Mutating a miniprotein binder against flavodoxin

The target was flavodoxin: MQVKIVYASMTGNDEDMAEILEEDLQDAGFDVDSSDVSFTDASDYLNCDLCVFVTYTYGEGKMTDEIADFYEQLKTLDLTGKKFFVMGSGDKTYKEHYCENVFDFEKAFLAVGAEETVKPLTVENAPDDDDVDRIDAVAEQLADILNG

The starting binder was: GPPERLRAEIGIPVHVRDPAQGEDLKARLERVAARVDASDGSVELRFIDPVRVHILVTVDDVTRDEGLDLAEEVVAVAREVDPTAEPMINFSPR

In silico complex, binder last:
Amino acid sequence: MQVKIVYASMTGNDEDMAEILEEDLQDAGFDVDSSDVSFTDASDYLNCDLCVFVTYTYGEGKMTDEIADFYEQLKTLDLTGKKFFVMGSGDKTYKEHYCENVFDFEKAFLAVGAEETVKPLTVENAPDDDDVDRIDAVAEQLADILNG
Amino acid sequence: GPPERLRAEIGIPVHVRDPAQGEDLKARLERVAARVDASDGSVELRFIDPVRVHILVTVDDVTRDEGLDLAEEVVAVAREVDPTAEPMINFSPR
Repeated sequence: MQVKIVYASMTGNDEDMAEILEEDLQDAGFDVDSSDVSFTDASDYLNCDLCVFVTYTYGEGKMTDEIADFYEQLKTLDLTGKKFFVMGSGDKTYKEHYCENVFDFEKAFLAVGAEETVKPLTVENAPDDDDVDRIDAVAEQLADILNG
Repeated sequence: GPPERLRAEIGIPVHVRDPAQGEDLKARLERVAARVDASDGSVELRFIDPVRVHILVTVDDVTRDEGLDLAEEVVAVAREVDPTAEPMINFSPR
């Protein structure tokens, strides 16, 4: 079972979240490849069983150019038969826009035929110890789903 | 009482002529951040390629209004390099 993680990170927070998930899934016996969105073609998802995207959201969710480019590439794919999971960081003071890019990508994955595994995980800015525990728990659920 | 003091993260995607211009912009913005937060203010760069850079200005212990004022000042400096620059800002509890 192959997992592809793509992350967008401005400060390292989302890269750290991606690394935690990567390590957990590797420890569970999966083949995991993780790369920065700026250097990744969305078509790389065609070569995996589980598609993961980890993204920040600033403000009301306007995407930076590299995220927008990846988002538009993703929408051109056919991911029927693939599974996905999305998580990311944001600022709760933006209320209904909190982590909006996470949900933008959830919708994009669904629109291109991928099957949702675990509901998106949202983190307020930098992950704390409780957030790390939440990511660990998601990794267990993903492993169960992929092995089942 | 309401939360009075926050951490502010101000992100600015900027087009630069070359990487040296990005480093000069960082140095200029470090002086701006230091005026607001001499101890904990920071400026980081992340180059997407030689002419696209993300600039992150981080300060601790500001009110929301102080953070928004800083964002206006930071983007005014960035616009001397890239007139289309726009700030993005997130706040978090300290």

All structures shown here, and every gain, loss or neutral effect, are computational estimates rather than measurements.

The first mutant changed I to Y at position 48 and F to Q at position 91. Relative to the parent sequence (the best binder so far), it weakened the predicted association with the target. Binder I48, on strand 2, had only grazed target S38, F39 and E66, while the backbone of binder F91, on strand 4, had hydrogen-bonded to target D91 and N125. The mutant could not be placed reliably on the target, and neither mutation could be blamed individually.

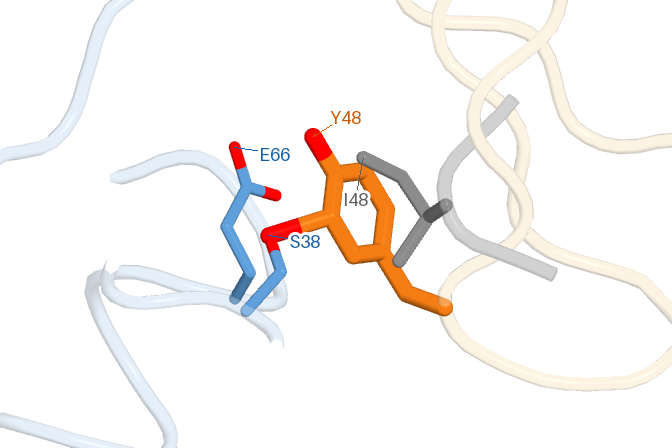
I to Y at position 48 near target S38 and E66, with the old side chain gray, the new one orange and target residues blue. Only one of the repeated predictions is pictured each time, with dashes for its possible hydrogen bonds; the text goes by what most predictions agree on, which may be fewer bonds.

Binding-wise, the mutant with only F to M at position 91 was predicted to be impaired. Its placement was also uncertain. Methionine retains the backbone groups that had bonded to the target, so those contacts did not explain the loss. The aromatic ring may have helped hold strand 4 in shape.

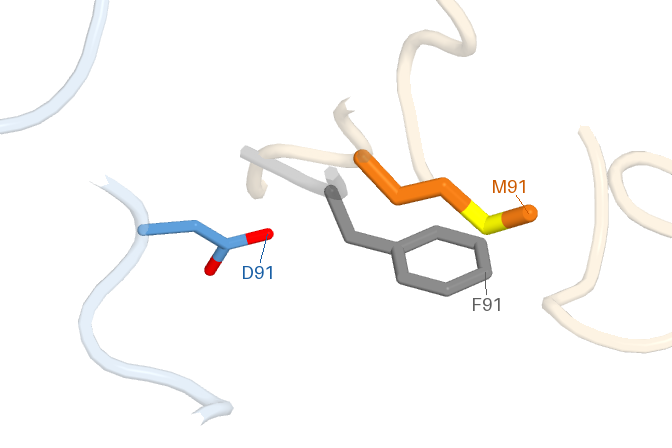
F to M at position 91, with target D91.

Changing S to H at position 92 brought no clear gain or loss in predicted binding. Like serine, histidine can donate or accept a hydrogen bond, and it kept both the bond and the packing with target N125. The neighboring binder F91 lost its backbone bond to N125. The parent sequence was retained.

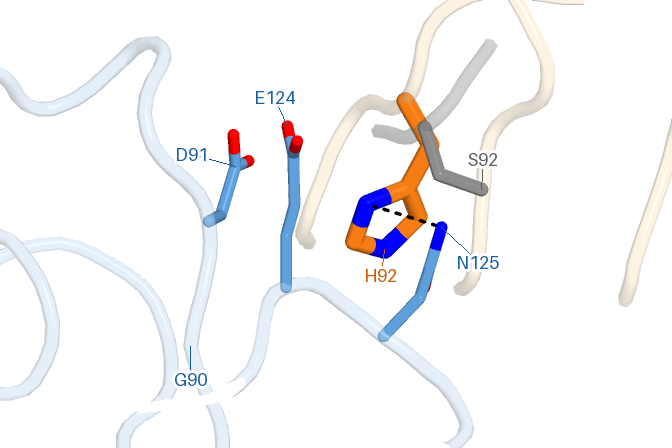
S to H at position 92, with target G90, D91, E124 and N125.

With L to T at position 56, predicted recognition of the target was much poorer. Binder L56, on strand 3, had rested against target T11, and the mutant had no dependable binding mode. Threonine is shorter and more polar, and probably could not supply the same nonpolar surface.

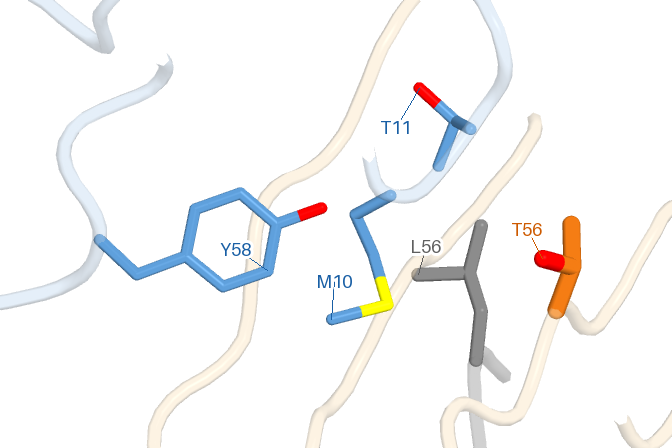
L to T at position 56, with target M10, T11 and Y58.

Changing L to R at position 56 was an affinity-reducing mutation in the model. Again, no convincing arrangement of the complex emerged. Arginine has ample reach but ends in a charge that is costly to bury. Together, the two replacements suggested that the spot beside target T11 suited a hydrophobic side chain of about leucine's size.

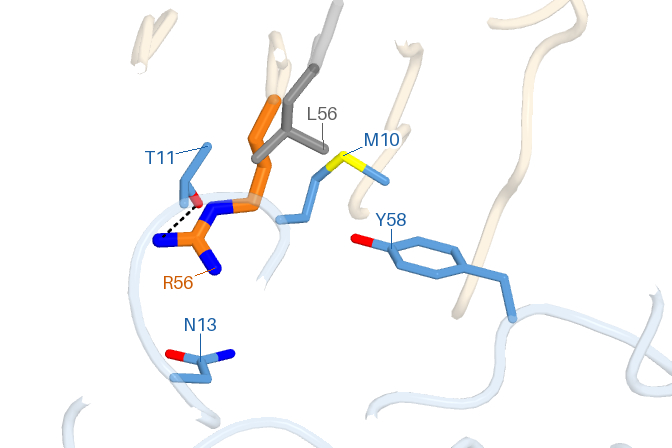
L to R at position 56, with target M10, T11, N13 and Y58.

Combining M to V at position 88 with F to L at position 91 greatly weakened the predicted association. Binder M88, on strand 4, had nestled against target M10, Y58 and T64, and the mutant could not be positioned with any certainty. Valine may have been too short for that patch, but replacing F91 had already been unfavorable by itself, so the cause remained ambiguous.

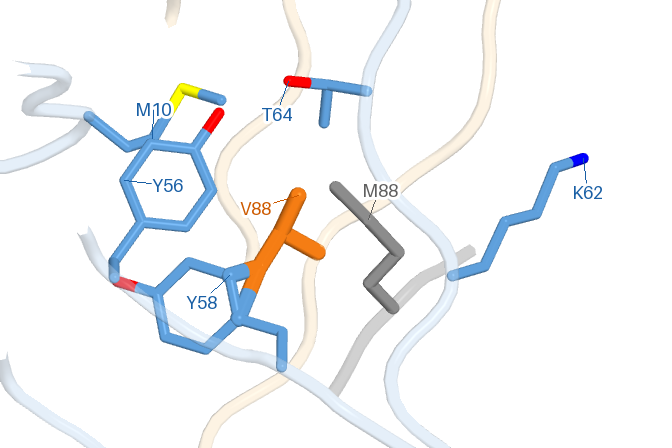
M to V at position 88, with target M10, Y56, Y58, K62 and T64.

Predicted binding improved with E to K at position 9 and R to K at position 46, and this mutant became the parent sequence. On strand 1, binder E9 had only brushed target T11, N13 and Y58, whereas K9 lay against T11 and hydrogen-bonded to its backbone. On strand 2, binder K46 preserved the salt bridge to target D36. Removing a negative charge plausibly suited this acidic target, although neither mutation was tested alone.

The binder also shifted. Its P13 met target Y58 and its R52 formed a salt bridge with target D65, while binder R64, M88 and I89 lost contact with target T93, T64 and Y94, respectively.

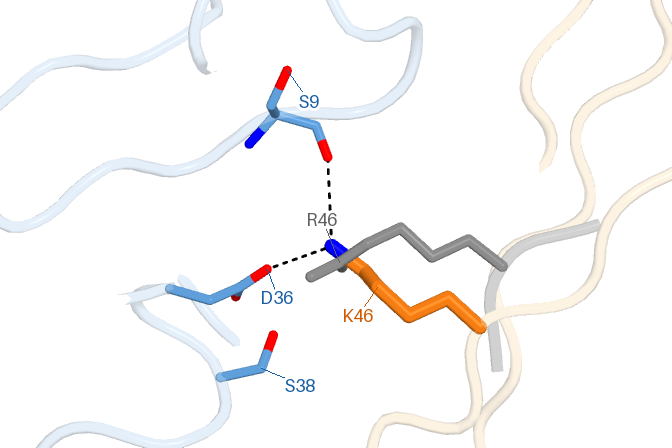
R to K at position 46, with target S9, D36 and S38.

The mutant with H to Y at position 54 and E to V at position 86 was predicted to bind worse and was dropped. On strand 3, binder Y54 still leaned on target M10 and E66, but it hydrogen-bonded to T64, whereas histidine had bonded to E66. In a binder loop, V86 kept glutamate's packing and backbone bond with target Y58. Binder K46 gained a salt bridge to target E66. Losing the histidine bond may have mattered, but the contacts gave no clear answer.

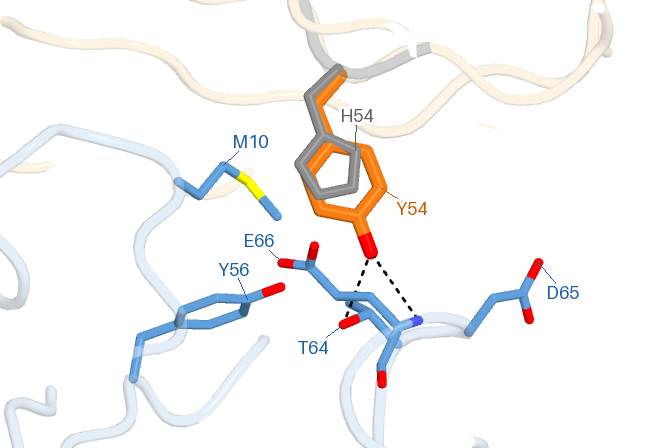
H to Y at position 54, with target M10, Y56, T64, D65 and E66.

With R to S at position 52, predicted recognition was better, and the mutation was carried forward. Binder R52, on strand 3, had formed salt bridges with target D65 and D69, while serine simply hydrogen-bonded to D65. Binder P13 gained contact with target T64, binder I48 moved from target S38 to E66, and binder N90 loosened from target T11 and N13. Exposed salt bridges often contribute little, and the smaller side chain may have let the surfaces settle together more comfortably.

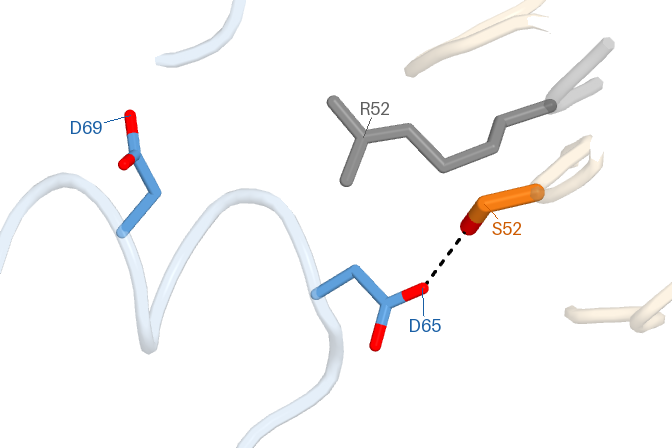
R to S at position 52, with target D65 and D69.

Pairing K to E at position 46 with I to N at position 48 sharply reduced the predicted affinity. The salt bridge to target D36 vanished, and binder E46 found no lasting partner. Binder N48 replaced packing against target E66 with hydrogen bonds to S38 and E66. Binder H15 also reached target D65, and binder N90 bonded to target N13, but these additions did not compensate. Placing a carboxylate near D36 was a likely penalty, though the two mutations were not separated.

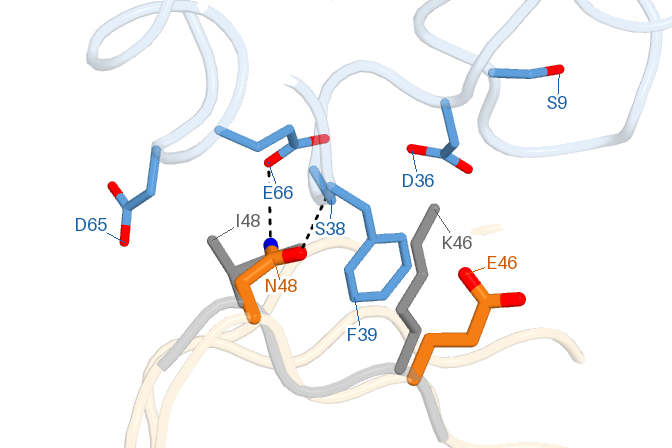
I to N at position 48 and K to E at position 46, with target S9, D36, S38, F39, D65 and E66.

Relative to the parent sequence, P to T at position 13 with N to P at position 90 greatly weakened the modelled association. Binder P13, on strand 1, had sat against target M10, Y58 and T64, while binder N90, on strand 4, had only skimmed target T11, N13 and A126. No trustworthy complex was obtained. Proline lacks a backbone NH and may have disrupted strand 4, while threonine may have fitted the M10 patch poorly.

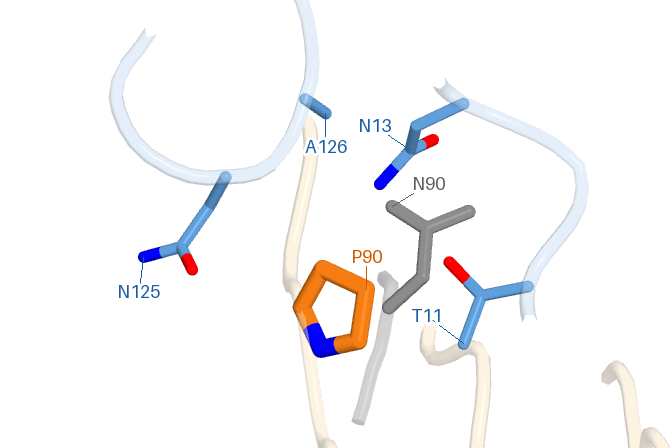
N to P at position 90, with target T11, N13, N125 and A126.

Predicted binding was impaired by P to V at position 13 with N to D at position 90. Binder V13 stayed against target Y58 and T64 and added a backbone hydrogen bond to Y58, but it lost M10. Binder D90 touched target T11 and hydrogen-bonded to N13. The nonpolar contact between proline and M10 may have been worth more than the new bonds.

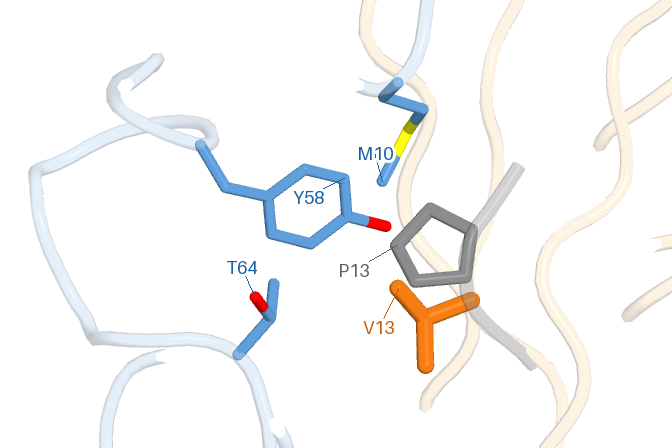
P to V at position 13, with target M10, Y58 and T64.

The mutant with K to Q at position 9 and S to A at position 52 was predicted to bind far worse and was discarded. Binder Q9 made only glancing contact with target T11, where lysine had packed. Binder A52, lacking a hydroxyl, could not keep the hydrogen bond to target D65. Either loss, or the removal of a positive charge, could have contributed.

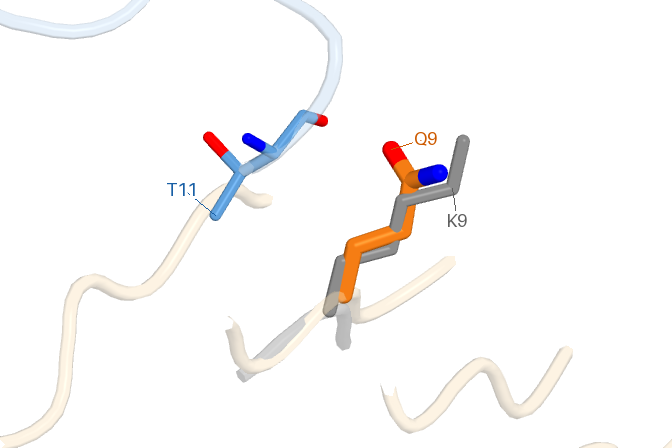
K to Q at position 9, with target T11.

With I to A at position 10 and I to R at position 48, predicted recognition was much poorer. Binder I10, on strand 1, had made no consistent target contact, and alanine hardly reached target T11. Binder R48 left target E66 to contact S38, hydrogen-bond to the S9 backbone and form a salt bridge with D36, which binder K46 lost. Binder N90 gained bonds to target N13 and N125. Arginine may merely have displaced a useful lysine, and shrinking I10 may have loosened the binder's own core.

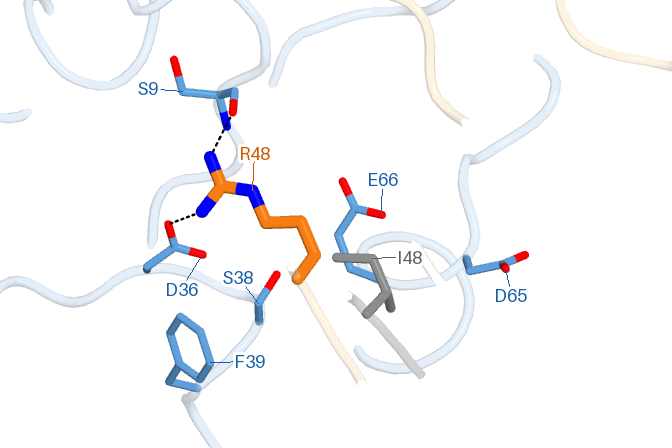
I to R at position 48, with target S9, D36, S38, F39, D65 and E66.

Combining E to Y at position 86 with N to D at position 90 enhanced the predicted affinity, giving a new parent sequence. Binder Y86 kept the backbone bond to target Y58 and added packing against Y58 and G59, a surface that could suit a flat aromatic ring. Binder D90 hydrogen-bonded to target N13, and binder H15 came up against target D65. Since D90 had also appeared in a poorer mutant, tyrosine was a tempting explanation, but it was never tested alone.

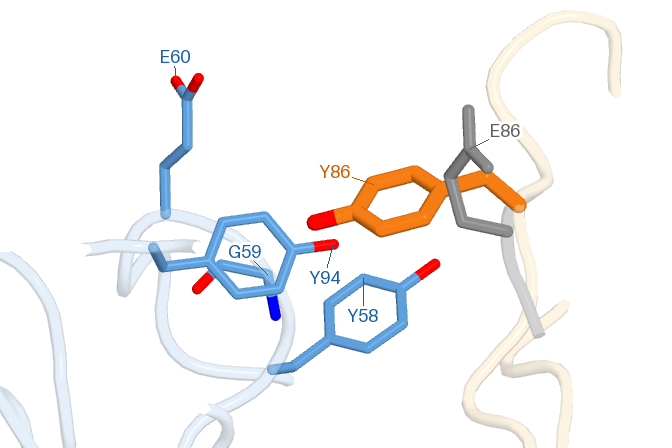
E to Y at position 86, with target Y58, G59, E60 and Y94.

Changing I to V at position 12 and S to R at position 52 greatly weakened the predicted association. On strand 1, binder V12 only grazed target M10, as isoleucine had. Binder R52 restored a salt bridge to target D65, but binder K46 lost target F39, H54 lost its packing with target E66, and Y86 lost its backbone bond to target Y58. This fitted the earlier inference that arginine hindered a close fit, although valine may have contributed.

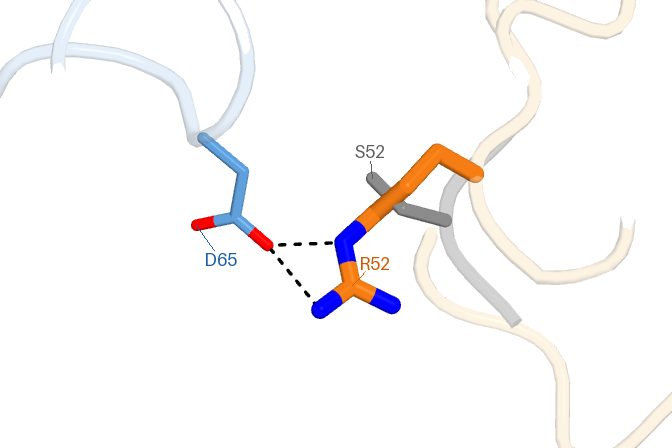
S to R at position 52, with target D65.

The best design carried E to K at position 9, R to K at position 46, R to S at position 52, E to Y at position 86 and N to D at position 90. It was predicted to bind far better than the starting binder, with a confidently modelled interface.

Its sequence was: GPPERLRAKIGIPVHVRDPAQGEDLKARLERVAARVDASDGSVELKFIDPVSVHILVTVDDVTRDEGLDLAEEVVAVAREVDPTAYPMIDFSPR

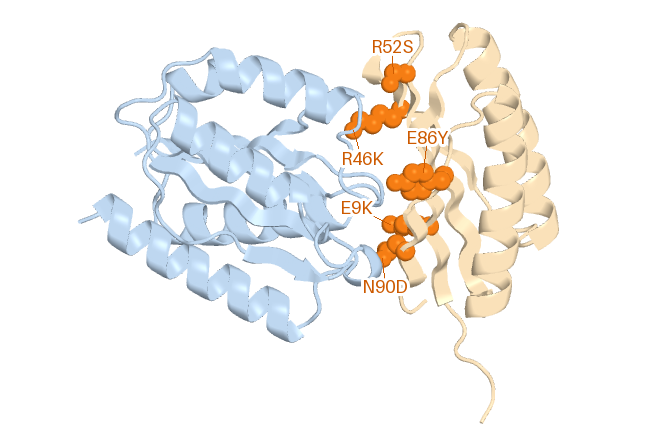
The final complex, with the target pale blue, the binder pale orange and side chains that differ from the start as orange spheres.

Overall, the predictions favored a nonpolar center, with binder P13 and M88 covering target M10 and Y58, L56 against target T11, and aromatic Y86 against target Y58 and G59. Around it, they favored lysines at binder positions 9 and 46, facing target T11 and D36, and I48 and hydrogen-bonding H54 beside target E66. A small hydroxyl side chain at binder position 52 joined H15 in bonding to target D65, while binder D90 bonded to target N13. Many of these preferences were inferred from paired mutations.

The clearest things to avoid, according to the predictions, were threonine or arginine at binder position 56, arginine at position 52 and, at least in the starting binder, replacing F91. Paired mutants also cautioned against an acid at position 46, polar residues at position 48, proline at position 90 and replacing P13. Extra hydrogen bonds and salt bridges often failed to improve predicted binding when existing packing was lost.